# Tuning a minibinder against the LeuA allosteric domain

A phenylalanine juts from a helix of the target, offering its ring to a binder between small helical side chains and a sheet dotted with basic residues. The target is a protein from a Chloroflexota bacterium that contains the allosteric (dimerisation) domain of 2-isopropylmalate synthase, LeuA.

Target sequence: MYSSAVASFELLAGRSLDGYVAPLGLEYFLIVERRRPTEVDDETEMQAEAMVKVRVGETLSQTAADGNGPVSALDAAVRRALLESFPDLDRVHLVDYKVRIINPDGGADAAVRVLIESSDGVHLWRTVGASTDVVEASWLALQDAYEYWIMRWGGI

Starting minibinder, 87 residues: SAMRLARALIESIRRAPPEERSELIYDLVLAMAAVVGENEDHQLRGIDINVRLVGAAKRLKRTGRPEYEREVARLLDQLVDLIDEID

Predicted structure:
């Protein structure tokens, strides 16, 4: 079952108002990717590690995680930081991840757009991020995914 | 319809002074969510234009610089073009 990308539109609409207060903020992230020697026939294995600092209200958490790639590691690290404040976030998972490269209106730089579809076992929602950098576009979509769930169903 | 509402909101935004646009843009962003529906290409294009519009409108409200007024106008034109393409 698909839902529209209404989640990112709803968040954006709210953010256009002067009184909007985001339930989370990313202070920074650091991602390290390593390419490690593997078996001769299988040399394409990538490993990523992410460290993040996330603010939830007045609480600041610093966490780290590993992943198969930079987005996976970032997602895992951010989830660790959020689970203390939102334990039920453990039910949220990605069901789809798409990356599109689109040439902006006459601009010089290609834009990356990321669409994420998320589920908590009951609901399904889509979020979108855009940047010239795919990791940043992915984060923006992930941030929307977490923010929407928290605002809509996470006890707020 | 959502298309008629979106078009009317765009025209209202054009006429409104920058300090009165936040609520109209709120309504426009929600109307555009209905306009783009379930089409992935339209969703991606719609959100991109609306993100830029919200940013430009905020910068215009904060600074009053005429380049942001022109950017808002250009982005509203892009939304009209998208609505026309979907319609």
């Amino acid at each position: 079952m698909y839902s529209s990308a209404v989640a990112s539109f709803e968040l954006l609409a709210g953010r256009s108002l002067d009184g909007y207060v985001a339930p989370l903020g990313l202070e920074y992230f650091l991602i390290v990717e390593r390419r490690r020697p593997t078996e001769v026939d299988d040399e394409t294995e990538m490993q990523a590690e992410a460290m993040v600092k996330v603010r939830v209200g007045e609480t600041l958490s610093q966490t780290a995680a590993d992943g198969n790639g930079p987005v996976s590691a970032l997602d895992a690290a951010v989830r660790r930081a959020l689970l203390e404040s939102f334990p039920d976030l453990d039910r949220v998972h990605l069901v789809d991840y798409k990356v599109r490269i689109i040439n902006p209106d006459g601009g010089a730089d290609a834009a990356v757009r990321v669409l994420i579809e998320s589920s908590d076992g009951v609901h399904l929602w889509r979020t979108v991020g855009a940047s010239t950098d795919v990791v940043e576009a992915s984060w923006l979509a992930l941030q929307d995914a977490y923010e929407y769930w928290i605002m809509r169903w996470g006890g707020i | 319809s959502a298309m008629r509402l979106a078009r009317a909101l765009i025209e209202s935004i054009r006429r409104a002074p920058p300090e009165e646009r936040s609520e109209l843009i709120y309504d426009l962003v929600l109307a555009m969510a209905a306009v783009v529906g379930e089409n992935e290409d339209h969703q991606l294009r719609g959100i991109d234009i609306n993100v830029r519009l919200v940013g430009a409108a905020k910068r215009l409200k904060r600074t009053g610089r005429p380049e942001y007024e022109r950017e808002v106008a250009r982005l509203l034109d892009q939304l009209v073009d998208l609505i026309d393409e979907i319609d």

The binder's second and third helices lie against the target helix carrying that phenylalanine, Phe9, and the third also reaches the target's sheet around Arg113 and Val128. All structures here are predictions, and each change in binding is a computational model's assessment of them, not a measurement. Each step mutates the parent sequence, meaning the best design so far, and is compared with it.

## Step 1: E38Q

Binder Glu38, in the loop between the second and third helices, only grazes target Ser3, Ser4 and Arg126. Removing its charge is predicted to be neutral, and the parent sequence stays. Gln38 remains at the fringe of Ser4 and Arg126, so there is probably little interaction to lose.

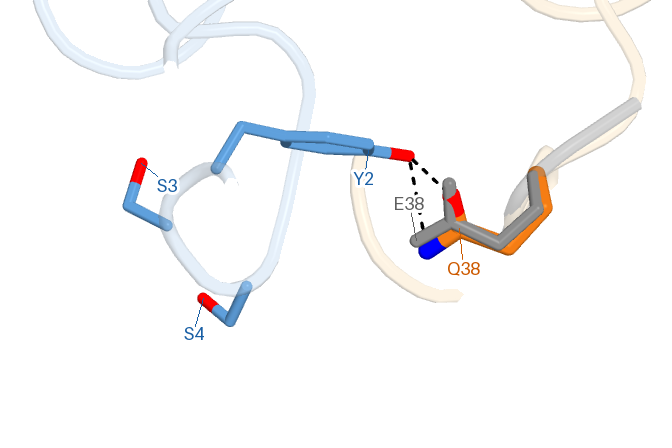
E38Q, with the old side chain in gray, the new one in orange, and target Tyr2, Ser3 and Ser4 in blue. In every panel, a dashed line is a polar contact in that particular model; only those that persist from model to model count as bonds in the text.

## Step 2: L30F and L44I

Leu30, on the binder's second helix, rests against target Glu10 and Ala13. Leu44, on the third, covers target Arg100, Arg113, Leu115 and Val128. The pair is predicted to be deleterious and is dropped. Phe30 loses Ala13, while Ile44 loses Arg100 and Val128. Both remain hydrophobic, which suggests a problem of shape at one or both sites.

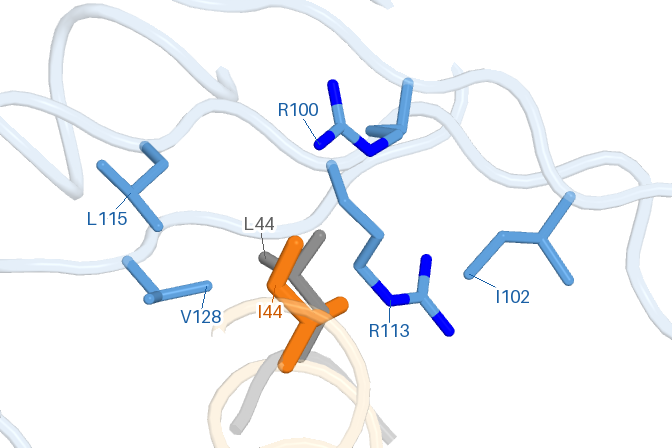
L44I beside target Arg100, Arg113, Leu115 and Val128.

## Step 3: E38R and I47T

Binder Glu38 is peripheral, whereas Ile47 on the third helix nestles among target Ser8, Phe9, Leu12 and Val128. These mutations are predicted to be deleterious, so neither is kept. Arg38 only skims target Arg126, and Thr47 retains just Phe9 and Val128. A smaller, polar residue may fill this greasy hollow poorly, though the charge reversal could contribute.

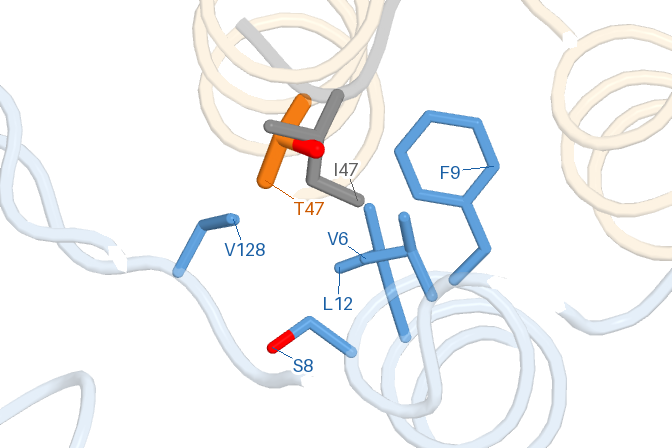
I47T among target Ser8, Phe9, Leu12 and Val128.

## Step 4: E40D and L44F

On the binder's third helix, Glu40 forms salt bridges with target Lys98, Arg100 and Arg126, and Leu44 lies on the sheet nearby. The combination is predicted to be beneficial and becomes the parent sequence. The shorter Asp40 keeps only the Arg126 bridge, while Phe44 contacts target Arg113, Val114, Leu115 and Val128. A broad ring on the sheet plausibly outweighs the lost bridges, although neither mutation is tested alone.

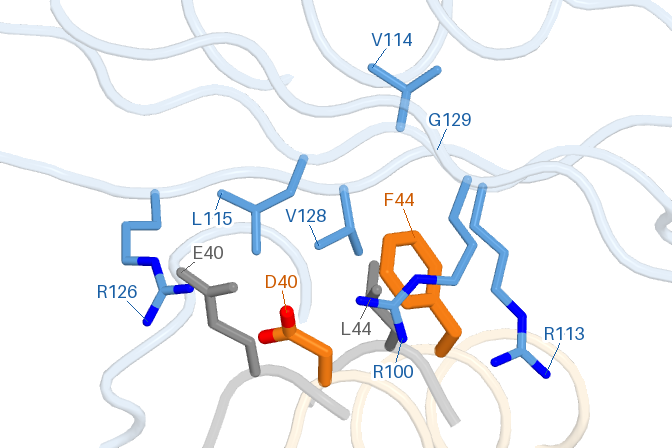
L44F and E40D with target Arg113, Val114, Leu115, Arg126 and Val128.

## Step 5: F44L and K61R

Binder Phe44 covers the sheet, and Lys61, far along the same helix, pairs with target Asp18. Changing both is predicted to be deleterious, leaving the parent sequence in place. Leu44 gives up target Val114 and Leu115, and Arg61 loses the salt bridge despite keeping the charge. Either loss could explain the result.

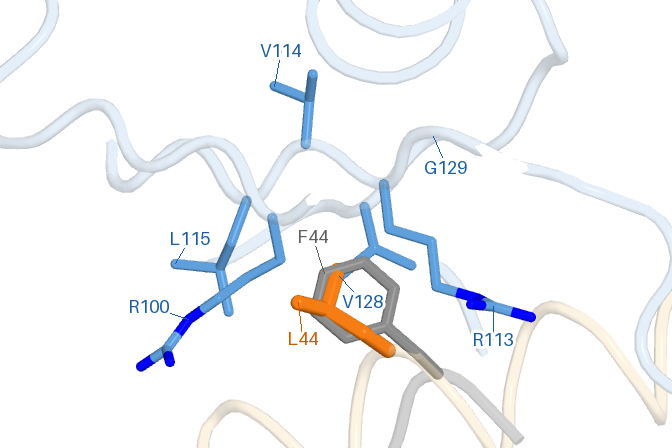
F44L over target Arg113, Val114, Leu115 and Val128.

## Step 6: V29I

Val29, on the binder's second helix, touches target Phe9, Leu12 and Ala13. This single mutation is predicted to be strongly beneficial and joins the parent sequence. Ile29 has the same partners, so their identity does not explain the gain. Its extra methylene probably fills the space between them more snugly.

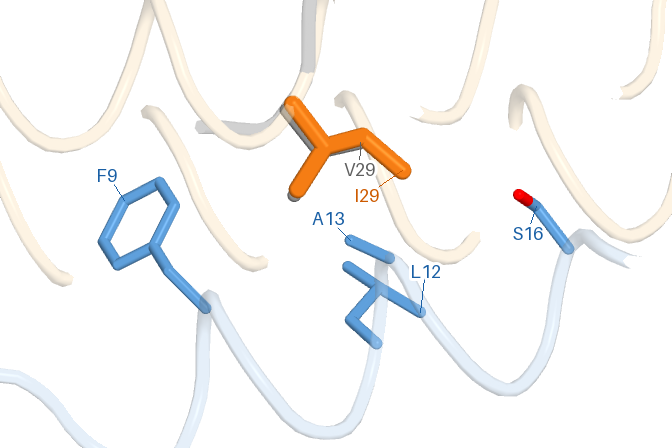
V29I facing target Phe9, Leu12, Ala13 and Ser16.

## Step 7: F44K

In the current parent sequence, Phe44 sits against target Arg113, Val114 and Val128. Lysine here is predicted to be strongly deleterious and is discarded. The variant cannot be placed reliably on the target. A likely cause is the loss of a hydrophobic ring, combined with a new positive charge beside Arg113.

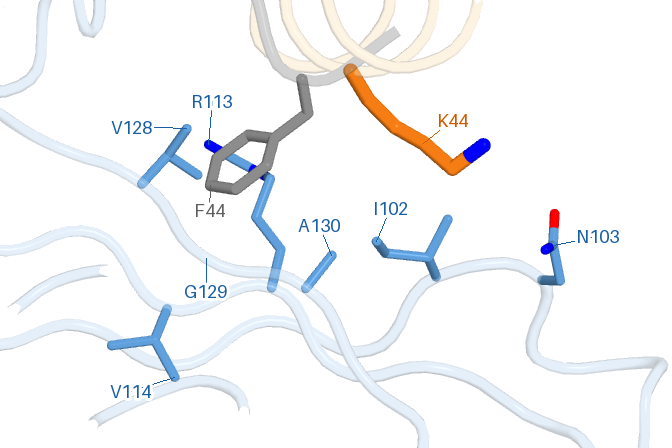
F44K near target Arg113, Val114, Val128 and Gly129.

## Step 8: F44Y and N50M

Binder Phe44 lies on the sheet, while Asn50, on the same helix, brushes target Phe9 and Leu12. Together the mutations are predicted to be highly deleterious, and the parent sequence stands. Tyr44 adds target Arg100 and Leu115 and hydrogen bonds to the Leu115 backbone, while Met50 stays marginal. New salt bridges appear nearby, but the binder's second helix loses target Glu10 and Gly14. These contacts do not readily explain so large a penalty, though burying a hydroxyl may be costly.

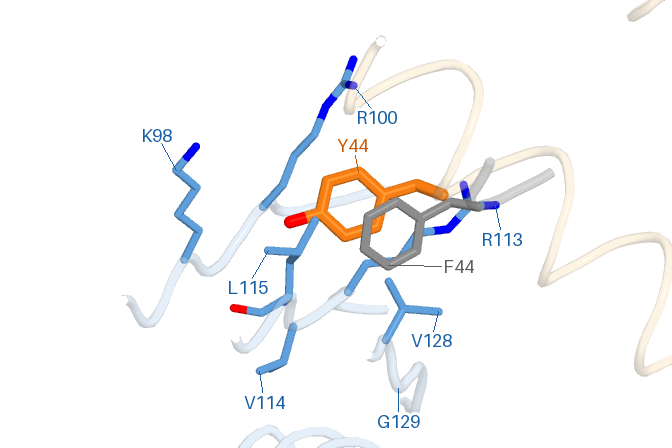
F44Y with target Arg100, Arg113, Leu115 and Val128.

## Step 9: D41N and I47A

Asp41, on the binder's third helix, forms a salt bridge with target Arg113, and binder Ile47 now touches target Ser8 and Phe9. The pair is predicted to be severely deleterious and goes no further. No dependable bound arrangement emerges. Removing a charge pair and hydrophobic bulk at once may leave this helix too little grip.

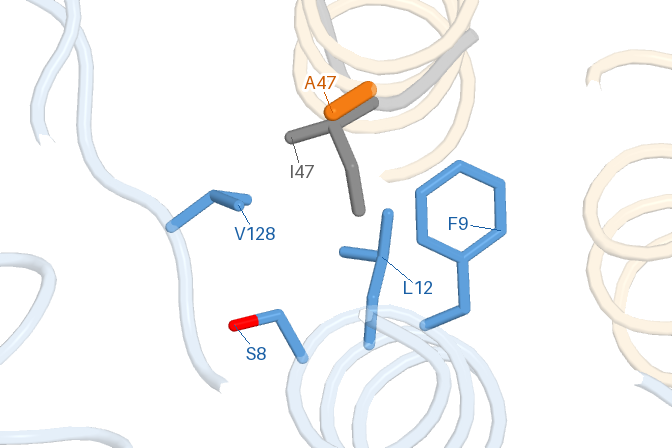
I47A beside target Ser8, Phe9, Leu12 and Val128.

## Step 10: S22R and E38D

Ser22, on the binder's second helix, skims target Ser16, Leu17 and Asp18, while binder Glu38 currently has no stable partner. The changes are predicted to be strongly deleterious and are set aside. Arg22 leans on Leu17 and bridges to Asp18, and Asp38 stays peripheral. Meanwhile binder Lys61 loses its own bridge to Asp18, and binder Tyr26 loses target Gly14. The arginine may be competing with an interaction already in place.

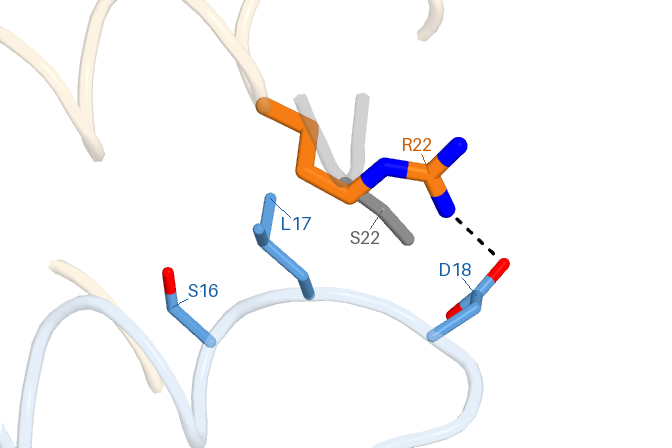
S22R next to target Ser16, Leu17 and Asp18.

## Step 11: L30F and Q43E

Binder Leu30 contacts target Glu10 and Ala13, and Gln43 on the third helix just reaches target Phe9. This variant is predicted to be highly deleterious and is not kept. Phe30 holds the same partners, while Glu43 hydrogen bonds to target Ser3, Ser4 and Ala5. However, binder Tyr26 loses target Gly14, and binder Ile47 loses target Ser8. Polar contacts near the target's N-terminus may be poor compensation for disturbed central packing.

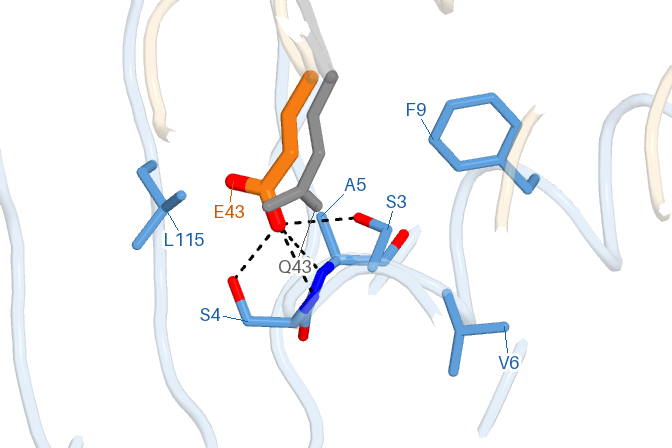
Q43E with target Ser3, Ser4, Ala5 and Phe9.

## Step 12: S22T and I47E

Binder Ser22 sits at the rim, and Ile47 meets target Ser8 and Phe9. Mutating both is predicted to be severely deleterious, so the parent sequence is unchanged. The complex is too uncertain for contacts to be read. A carboxylate in a hydrophobic hollow is the likelier cause, though Thr22 cannot be cleared.

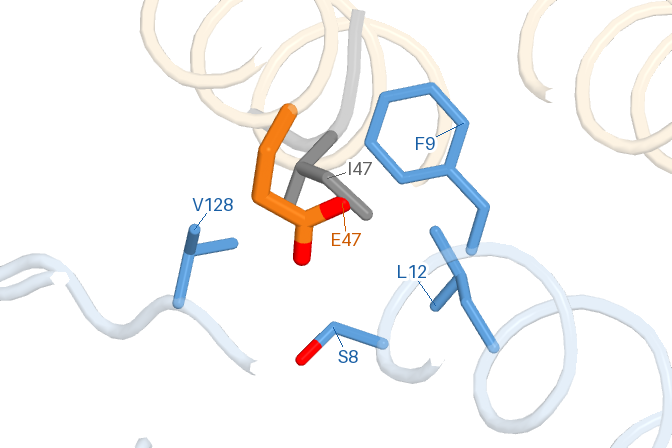
I47E among target Ser8, Phe9, Leu12 and Val128.

## Step 13: S22A and F44L

Binder Ser22 lightly touches target Ser16 through Asp18, while Phe44 covers target Arg113, Val114 and Val128. The result is predicted to be strongly deleterious, and both mutations are dropped. Ala22 stays marginal, and Leu44 exchanges Val114 for target Arg100. Nearby salt bridges shuffle, with binder Asp41 moving from Arg113 to Arg100. Taken with step 5, this suggests that leucine fits the sheet less well than phenylalanine.

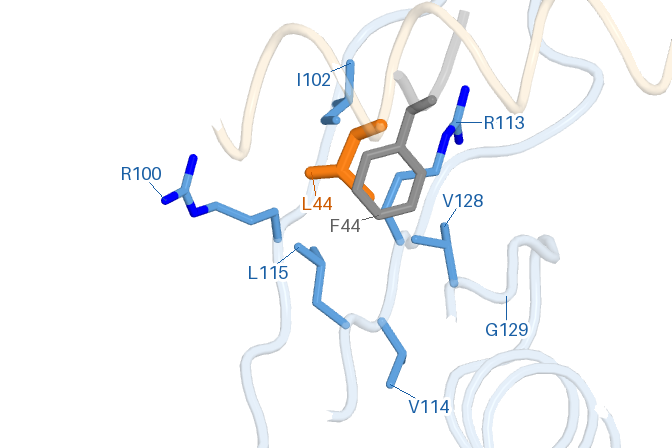
F44L against target Arg100, Arg113, Val114 and Val128.

## Step 14: Y26L and D41Y

Tyr26, on the binder's second helix, spreads over target Ala13, Gly14 and Leu17, and binder Asp41 pairs with target Arg113. Their replacement is predicted to be highly deleterious and is rejected. No trustworthy binding geometry results. Alanine and glycine leave a flat surface suited to a ring, so losing that cover, the salt bridge or both may be responsible.

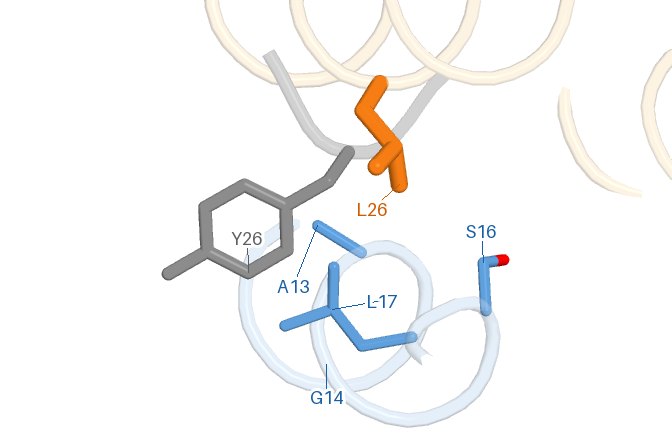
Y26L over target Ala13, Gly14 and Leu17.

## Step 15: A33Y and R52H

Ala33, on the binder's second helix, abuts target Phe9, while Arg52 on the third hardly reaches target Asp109. The pair is predicted to be strongly deleterious and is not carried forward. Tyr33 keeps Phe9 and adds target Ala5, His52 has no lasting partner, and binder Leu30 loses target Glu10. A large ring in place of a methyl group may wedge the helices apart.

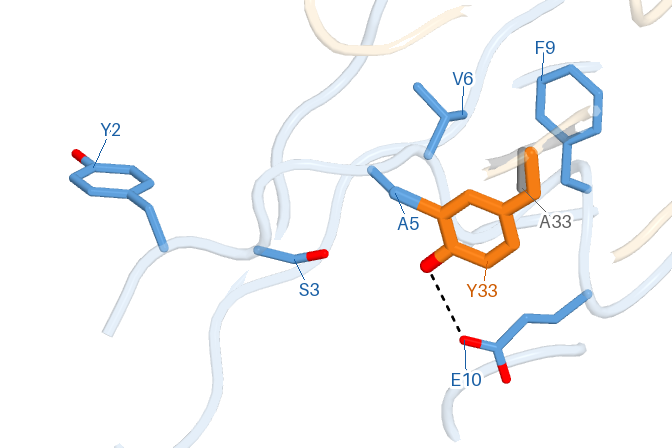
A33Y near target Ala5, Phe9 and Glu10.

## Step 16: M32E and F44K

Met32, on the binder's second helix, grazes target Phe9, and binder Phe44 rests on the sheet. These substitutions are predicted to be severely deleterious, and the parent sequence remains. The model finds no convincing placement. Lys44 alone does the same in step 7, so little can be learned about Glu32.

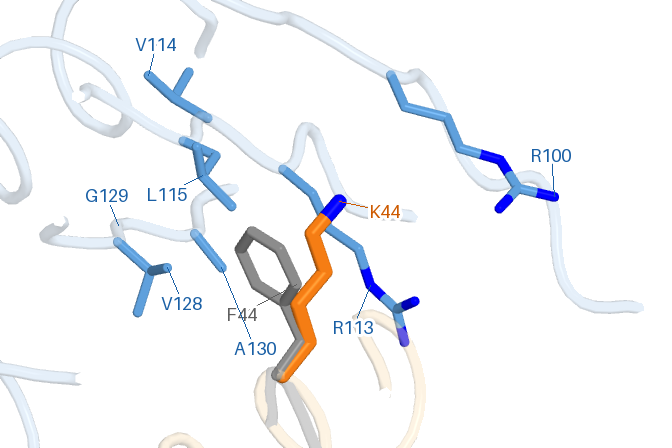
F44K, laid onto the parent's pose, with target Arg113, Val114, Leu115 and Val128.

## Step 17: D40E and I47Y

Binder Asp40 now only brushes target Leu115 and Arg126, while Ile47 contacts target Ser8 and Phe9. The pair is predicted to be beneficial and gives a new parent sequence. Glu40, the starting residue restored, bridges to target Lys98 and lies against Leu115. Tyr47 extends its packing to target Leu12 and Val128, and binder Glu38 gains a bridge to Arg126. Both the longer acid and the better-filled hollow may contribute.

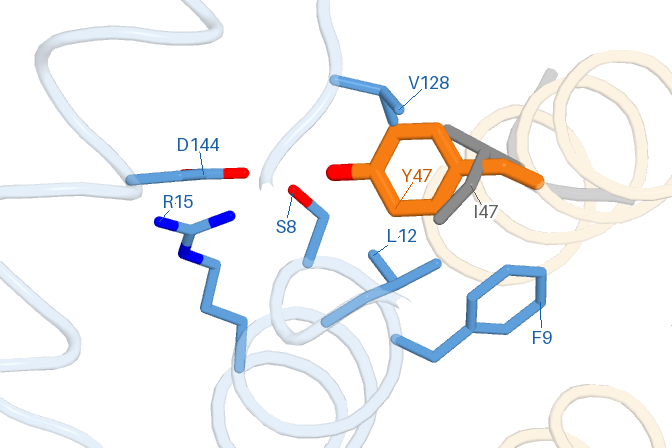
I47Y among target Ser8, Phe9, Leu12 and Val128.

## Step 18: Y26Q and K61F

Binder Tyr26 covers target Ala13, Gly14 and Leu17, and Lys61 pairs with target Asp18. Changing them is predicted to be strongly deleterious, so the parent sequence is retained. Gln26 loses Gly14, and Phe61 makes no consistent contact. Reduced packing and the missing salt bridge probably loosen this end of the interface.

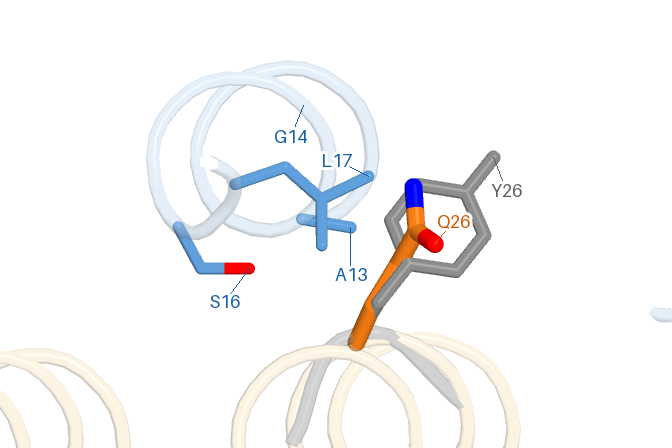
Y26Q beside target Ala13, Gly14 and Leu17.

## The resulting design

The best design comes from step 17 and differs from the start by V29I, L44F and I47Y. It is predicted to bind far better than the starting minibinder, through a confidently modelled interface.

Final sequence: SAMRLARALIESIRRAPPEERSELIYDLILAMAAVVGENEDHQFRGYDINVRLVGAAKRLKRTGRPEYEREVARLLDQLVDLIDEID

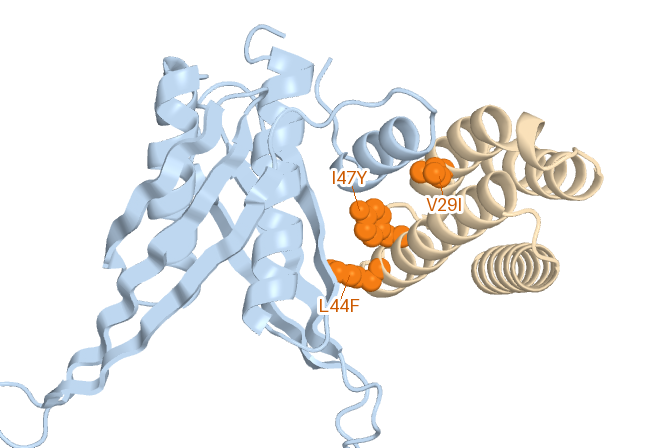
The whole final complex, with the target in pale blue, the binder in pale orange and the side chains that differ from the start as orange spheres.

## What this target wants from a binder

The predictions favor a closely fitted hydrophobic core. Binder Ile29, against target Phe9, Leu12 and Ala13, is the clearest lesson because it is tested alone. Paired mutations also support phenylalanine at binder position 44, over target Arg113 and Val128, and tyrosine at 47, spanning the target's helix and sheet. Around them, the favored binder keeps an aromatic Tyr26, an aliphatic Leu30 and a small Ala33.

At the edges, the predictions favor complementary charges: binder Glu38, Glu40 and Asp41 facing target Arg126, Lys98 and Arg113 respectively, and binder Lys61 facing target Asp18.

They disfavor lysine at binder position 44. With less certainty, since these mutations come in pairs, they also disfavor aliphatic residues or tyrosine at 44, small or charged residues at 47, rings at 30 or 33, arginine at 22, and replacing Tyr26, Asp41 or Lys61. Extra hydrogen bonds and salt bridges are no guarantee of better predicted binding, particularly when existing packing is lost along the way.